Designing a minibinder against a 16S rRNA methyltransferase

This site on the Escherichia coli 16S rRNA (adenine(1408)-N(1))-methyltransferase posed a problem of mixed chemistry. Aromatic side chains lay among acidic and basic ones, spread over helices and loops. Covering a nonpolar surface is generally favorable, but stripping water from a neighboring charge is costly unless a polar partner takes its place.

Target sequence: MLILKGTKTVDLSKDELTEIIGQFDRVHIDLGTGDGRNIYKLAINDQNTFYIGIDPVKENLFDISKKIIKKPSKGGLSNVVFVIAAAESLPFELKNIADSISILFPWGTLLEYVIKPNRDILSNVADLAKKEAHFEFVTTYSDSYEEAEIKKRGLPLLSKAYFLSEQYKAELSNSGFRIDDVKELDNEYVKQFNSLWAKRLAFGRKRSFFRVSGHVSKH

Starting minibinder, 86 residues: MLTKEEVKELIKEGLEKIKEKFGDFEVEAIDYFVEPDGVENIRLYFKAKDGKYYVLVVEVVEKDGERKVSYYLDSYENTKEVEIFL

This is the structural model for those sequences.
């Protein structure tokens, strides 16, 4: 499994990972972690959880990855790792380890896999989790998504009613995700997230964000 | 895509708009980024005389050779919210 140590890509074995996570009460996986700043802030405030940020674009993680390898007095952390992977090819080492999974403010194909559920991709995401693990998906369309183009591509219009629909619930359930709650969030709520991308979305055009949460139900 | 000179001009125009609305102000940060879909953003973070913090958002979209510039004003609680942009 490929991880970052500062700006260097190194291999982490399953056995090494198992030893590390055994020192913590919980494991959280953030898929599409972007710049990693949100899970960094979570990790400062919860030393009993091991945080794993997954993103295919290692360069976006360089600043935060250099920070976490420093001494604790300079912002270093021992309860965070960044994994270089795409959602289409998740590392086998991460199977069945997570107590919780997040996909927050995804873009491009990852957004589309969540809002028009892709069974193969989302089933592989569910396989990262332990039975009854918690999940949280927070989505919105970027400013580039116009209603006419959304309809032409066969993508859904996003609403609380859409995420509560029997069709969306069934598609998520078939992928291993049982919905417990759906909330509509506004820009003010999203400003509390620490990722650069979340803040850029929250400051600007007024938009609705949709939080879908629940638990992983394998099979 | 905006040239460096065009970005500077939009920053200048944005600062003039802030001055017109708020009077004197103190710039806290300036951010420029391009969204994955090509929408260009200039964010002007400032502190107004009232002691409150604001951001002027300048969004630039190019479609079919036409450029649309949109302005949005928002607020934030303190400089820690923008620390990740500096």
């Amino acid at each position: 499994m490929l991880i970052l140590k500062g700006t260097k890509t190194v291999d982490l074995s399953k056995d090494e990972l198992t030893e590390i996570i055994g020192q913590f009460d919980r494991v959280h996986i953030d898929l599409g972690t972007g710049d990693g700043r949100n899970i960094y802030k979570l990790a400062i405030n919860d030393q009993n959880t091991f945080y794993i940020g997954i993103d295919p674009v290692k360069e976006n993680l360089f600043d935060i990855s250099k920070k976490i390898i420093k001494k604790p007095s300079k912002g270093g952390l021992s309860n965070v790792v960044f994994v270089i992977a795409a959602a289409e090819s998740l590392p086998f080492e991460l199977k069945n380890i997570a107590d919780s999974i997040s996909i927050l403010f995804p873009w491009g194909t990852l957004l589309e896999y969540v809002i028009k559920p892709n069974r193969d991709i989302l089933s592989n995401v569910a396989d990262l989790a332990k039975k009854e693990a918690h999940f949280e998906f927070v989505t919105t369309y970027s400013d580039s998504y116009e209603e006419a183009e959304i309809k032409k591509r066969g993508l859904p219009l996003l609403s609380k009613a859409y995420f509560l629909s029997e069709q969306y619930k069934a598609e998520l359930s078939n992928s291993g995700f049982r919905i417990d709650d759906v909330k509509e969030l506004d820009n003010e709520y999203v400003k509390q997230f620490n990722s650069l991308w979340a803040k850029r979305l929250a400051f600007g055009r007024k938009r609705s964000f949709f939080r879908v949460s629940g638990h992983v139900s394998k099979h | 895509m905006l040239t460096k000179e065009e970005v500077k001009e939009l920053i200048k125009e944005g600062l003039e708009k802030i001055k017109e609305k708020f009077g004197d102000f103190e710039v806290e940060a300036i951010d420029y980024f391009v969204e994955p879909d090509g929408v260009e953003n200039i964010r002007l973070y400032f502190k107004a005389k009232d002691g409150k913090y604001y951001v002027l958002v300048v969004e630039v979209v190019e479609k079919d050779g036409e450029r649309k510039v949109s302005y949005y004003l928002d607020s934030y609680e303190n400089t820690k919210e923008v620390e990740i942009f500096l």

All structures and binding effects here were computed rather than measured, and may be mistaken. Each variant was made from, and compared with, the best design so far, called the template.

The D31->Y variant, altered in the binder's first strand, was predicted to bind as poorly as the start. Neither design could be placed reliably on the target, so no contacts could show what trading a carboxylate for an aromatic ring had done. The start remained the template.

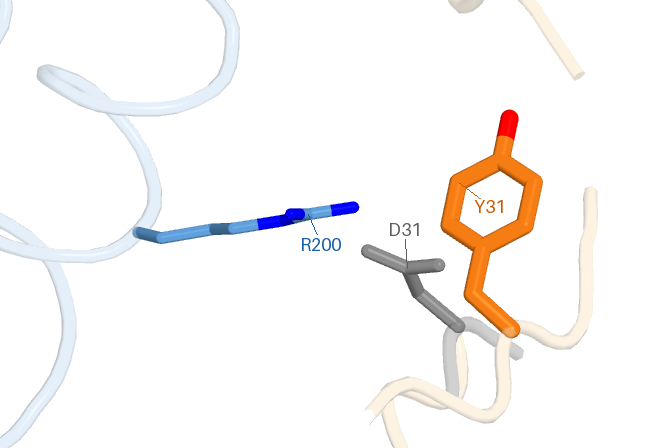
Binder D31->Y and target R200, with the old side chain gray, the new one orange and target residues blue. The close-ups each come from a single predicted structure, whose polar contacts are dashed; a bond that most other predictions lack is treated as absent in the text.

My read on E35->M, also in the first strand, was a predicted gain in affinity. The binder now took a definite position, with M35 against target W197. Methionine is flexible and nonpolar, which plausibly suited the broad face of a tryptophan. This variant became the template.

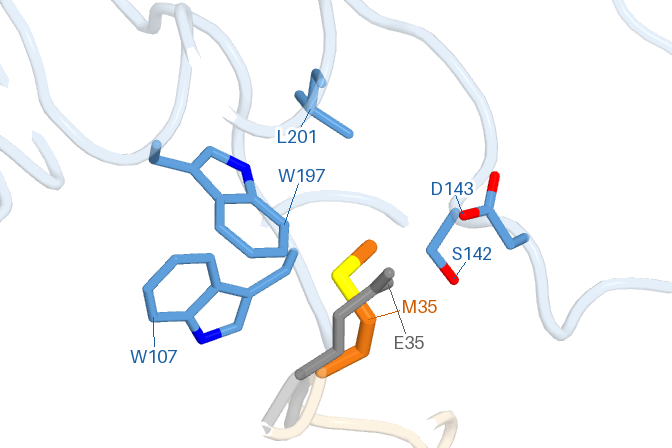
Binder E35->M with target W107, S142, D143, W197 and L201.

D74->W, in the fourth strand, went down as a neutral change in predicted binding. Binder D74 had formed a salt bridge with target K191 and touched F203, while lying near the like charge of E188. The tryptophan instead rested against target G204 and R205 and hydrogen-bonded to the G204 backbone. The gains and losses may have cancelled, and the substitution was not kept.

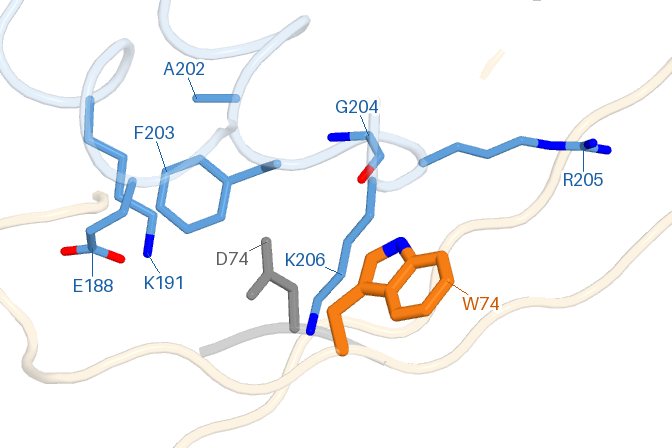
Binder D74->W with target E188, K191, F203, G204 and R205.

The variant combining Y45->A in the second strand with V57->Y in the third was expected to bind less strongly. Binder V57 had lain against target G204, whereas Y45 had no lasting target contact. Afterward the binder had no dependable placement. A cavity in the binder or crowding at the interface could have been responsible, but the pairing left this open. Both substitutions were dropped.

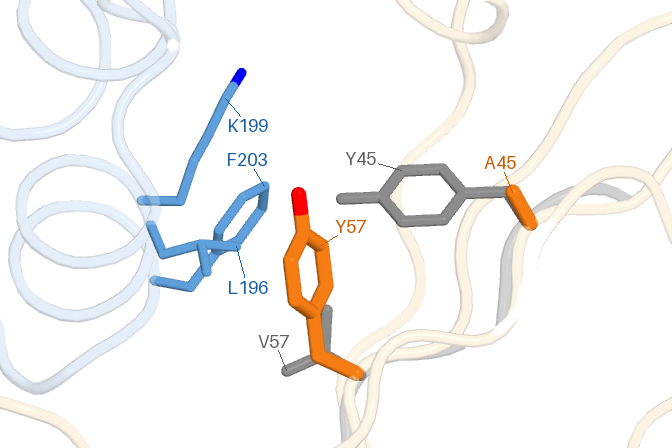
Binder Y45->A and V57->Y with target L196, K199 and F203, the old binder overlaid on the new pose.

I read Y45->F as probably a loss in predicted affinity. Neither ring made steady contact with the target, yet binder V39 left target S144, and binder Y72 lost its hydrogen bond to target R205. The missing hydroxyl may have acted indirectly, though the contacts did not show how. Y45 stayed.

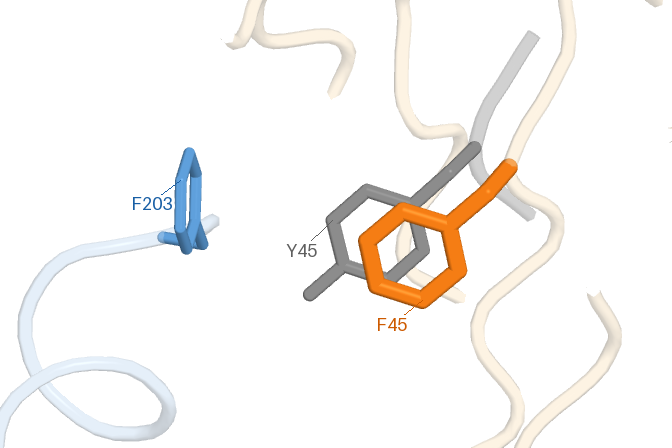
Binder Y45->F with target F203.

M35->E, together with P36->Y in the adjoining loop, gave a better predicted binder. Binder P36 had touched target W107 and W197, whereas the tyrosine lay against W107, G108 and Y145. Binder residue 35 left target W197 and hydrogen-bonded to S142 and the backbone of D143 and S144, despite the negative charge of D143. Binder F33 now met target W197, and binder D37 traded hydrogen bonds to target S142 and S144 for a salt bridge with R153.

Both substitutions entered the template. Because M35->E restored the original residue, this design differed from the start only by P36->Y. The advance over the start therefore belonged to that substitution, perhaps because a large ring could reach across the target's aromatic loop residues.

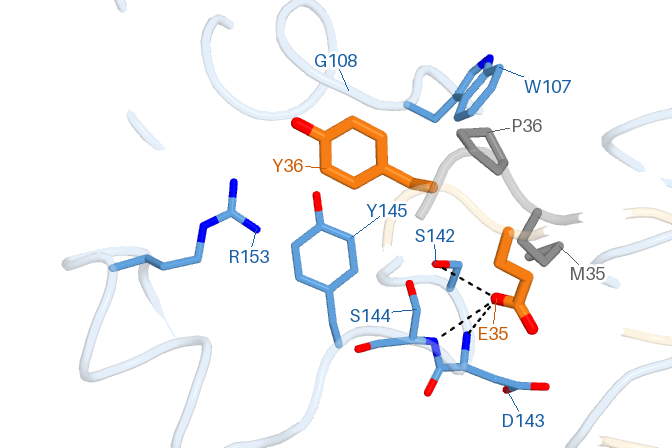
Binder M35->E and P36->Y with target W107, G108, S142, D143, S144, Y145 and R153.

The variant carrying R43->L in the second strand and F85->V in the second helix was predicted to bind about as strongly as the template. Binder R43 had hydrogen-bonded to the backbone of target R200, while the leucine only grazed target F203. Binder F85 had leaned on target L196 and K199, contacts the smaller valine did not keep. New hydrogen bonds from binder Y36 and D37 to target E112 and S142, respectively, may have compensated. Neither substitution was kept.

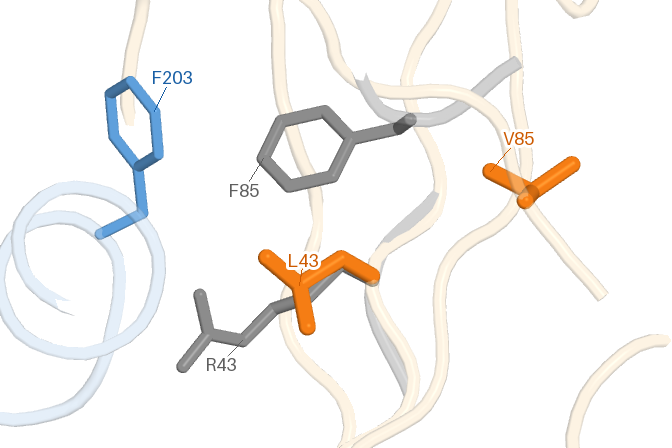
Binder R43->L and F85->V with target F203, the old binder overlaid on the new pose.

My read on F33->K with R43->Y was a large loss in predicted affinity. Binder F33, in the first strand, had covered target W197 and R200, and binder R43 had bonded to the R200 backbone. The variant could no longer be positioned with confidence. A lysine beside an arginine might be repelled, but the tyrosine could also have contributed. The template was unchanged.

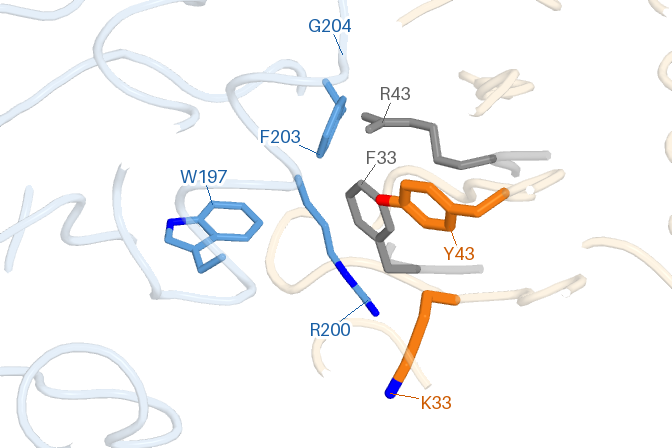
Binder F33->K and R43->Y with target W197, R200, F203 and G204.

D37->S, in the binder loop, gave a better predicted binder. The aspartate had formed a salt bridge with target R153 and a backbone hydrogen bond to S144. Serine instead touched and hydrogen-bonded to target E146, while binder Y36 gained contact with target L111 and a hydrogen bond to E112. A small, neutral hydroxyl can approach a glutamate that would repel aspartate, which may have let the loop settle more closely. This variant became the template.

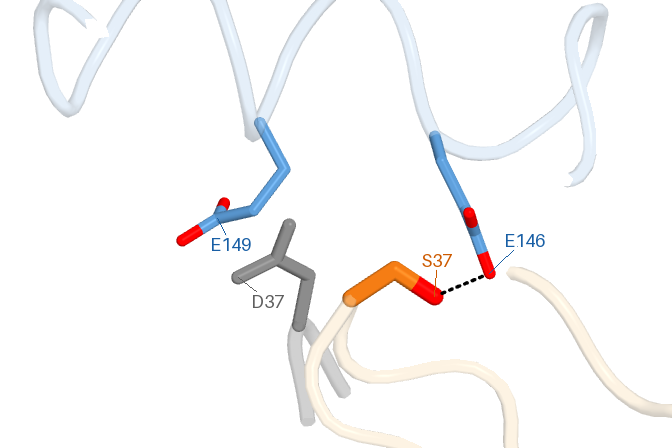
Binder D37->S with target E146 and E149, the old binder overlaid on the new pose.

The V57->N variant was expected to bind about as strongly as this template. Asparagine sat against target F203 and G204 just as valine had, suggesting that the position could accept a polar side chain of similar size. V57 was retained.

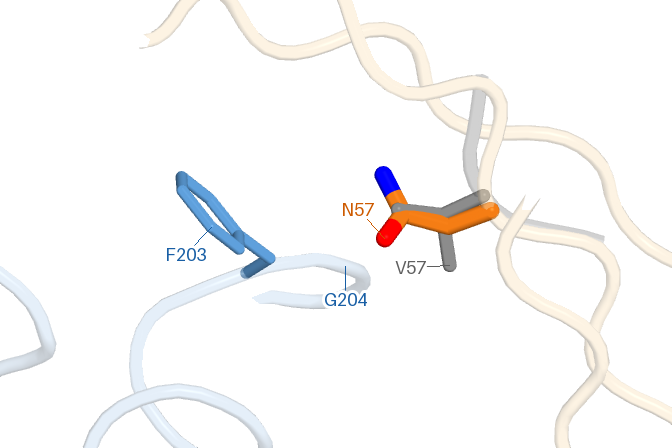
Binder V57->N with target F203 and G204.

I read R43->N as making no real difference to predicted affinity. Binder R43 had hydrogen-bonded to the backbone of target R200 and F203 and rested on F203, but it also lay near the positive charge of target R207. Asparagine only brushed R200 and F203. Relief from repulsion may have offset the lost bonds, and the template stood.

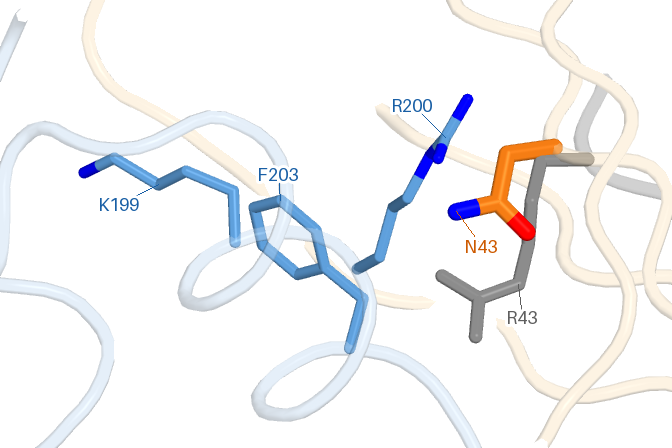
Binder R43->N with target K199, R200 and F203.

F33->Q went down as a far worse predicted binder. Glutamine still touched target W197 and R200, so the partners were the same although the chemistry differed. A phenyl ring offers tryptophan a broad nonpolar surface and can attract arginine through its electron-rich face, roles that an amide presumably filled poorly. Binder Y36 and V39 also lost contact with target W107 and Y145, respectively. F33 stayed, and its replacement now looked like a plausible contributor to the earlier result with F33->K and R43->Y.

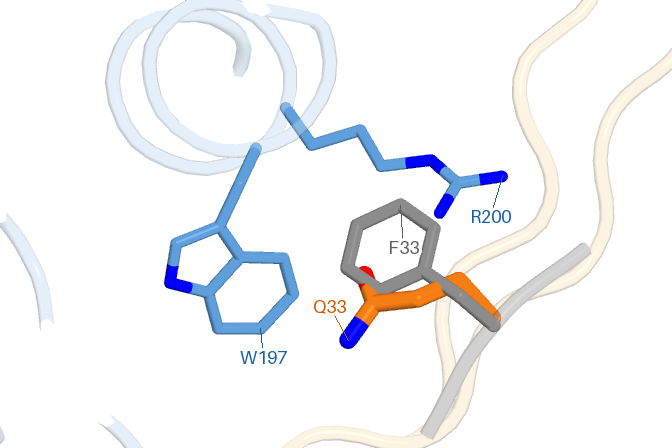
Binder F33->Q with target W197 and R200.

The V57->H variant was predicted to bind less strongly. Histidine only skimmed target F203 and G204, where valine had been seated, and binder V55 and Y72 lost their respective contacts with those residues. Since asparagine had been tolerated, bulk or shape seemed a likelier cause than polarity. That reading also fitted the paired variant containing V57->Y. The substitution was dropped.

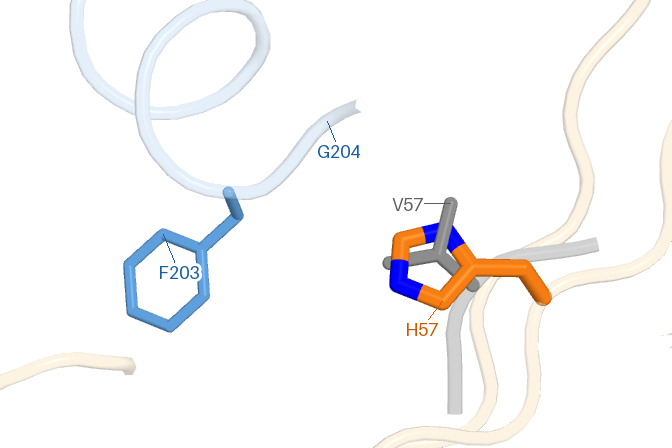
Binder V57->H with target F203 and G204.

My read on V61->Y, in the third strand, was no real change in computed affinity. Both side chains lay against target Y145. Binder E59 gained a hydrogen bond to that tyrosine while binder V39 lost contact with it, so the larger ring seemed merely to redistribute interactions. V61 was retained.

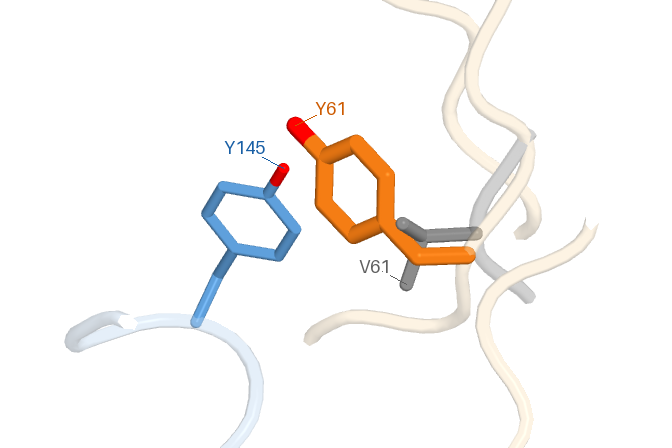
Binder V61->Y with target Y145.

E59->V, in the same strand, gave a worse predicted binder. The glutamate had lain along target R205, forming a salt bridge with its side chain and a hydrogen bond with its backbone. Valine, short and uncharged, scarcely reached target R205 or Y145. Losing that polar pairing was the likely cause, and E59 stayed.

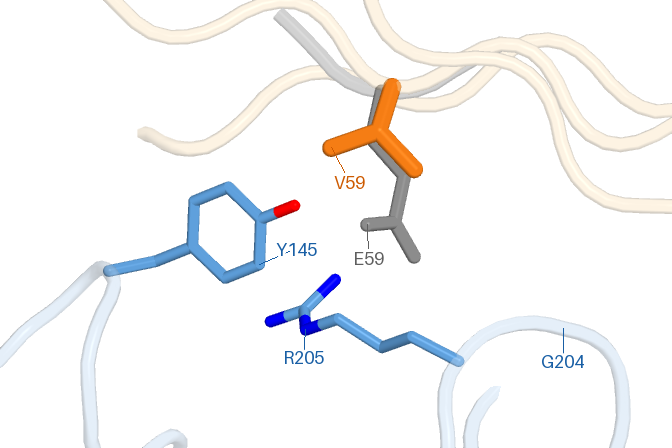
Binder E59->V with target Y145, G204 and R205.

The best design overall was the D37->S variant, which differed from the start only by P36->Y and D37->S. It was predicted to bind far better than the start, with moderate confidence in the modelled interface.

Final sequence: MLTKEEVKELIKEGLEKIKEKFGDFEVEAIDYFVEYSGVENIRLYFKAKDGKYYVLVVEVVEKDGERKVSYYLDSYENTKEVEIFL

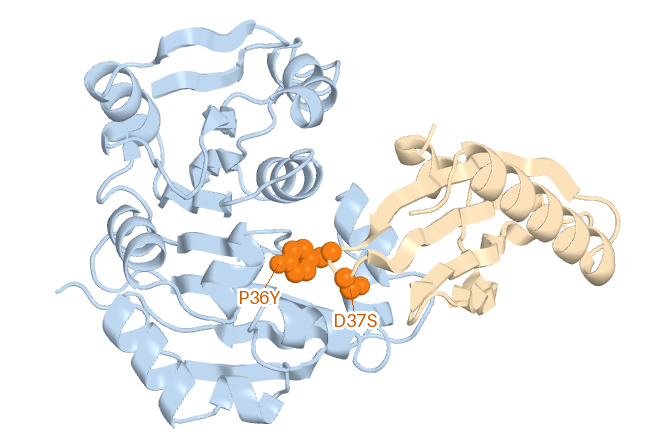
The whole final complex, with the target pale blue, the binder pale orange and side chains that differ from the start as orange spheres.

The predictions favored a binder with aromatic anchors: F33 against target W197 and R200, and Y36 against target W107, G108 and L111, with hydrogen bonds to E112 and R153. Alongside these, they favored a small, neutral hydrogen-bonding residue at binder position 37 facing target E146, an acid at 59 paired with target R205, and a compact side chain at 57 over target F203 and G204.

Binder positions 43, 61, 74 and 85 tolerated at least some change, so a modelled contact did not always mark an essential residue. The substitutions to avoid were those that replaced the binder's ring at 33 with a polar chain, put a bulky ring at 57 or exchanged the acid at 59 for a short nonpolar group. Binder Y45 was probably also best left alone, even though it made no steady contact with the target.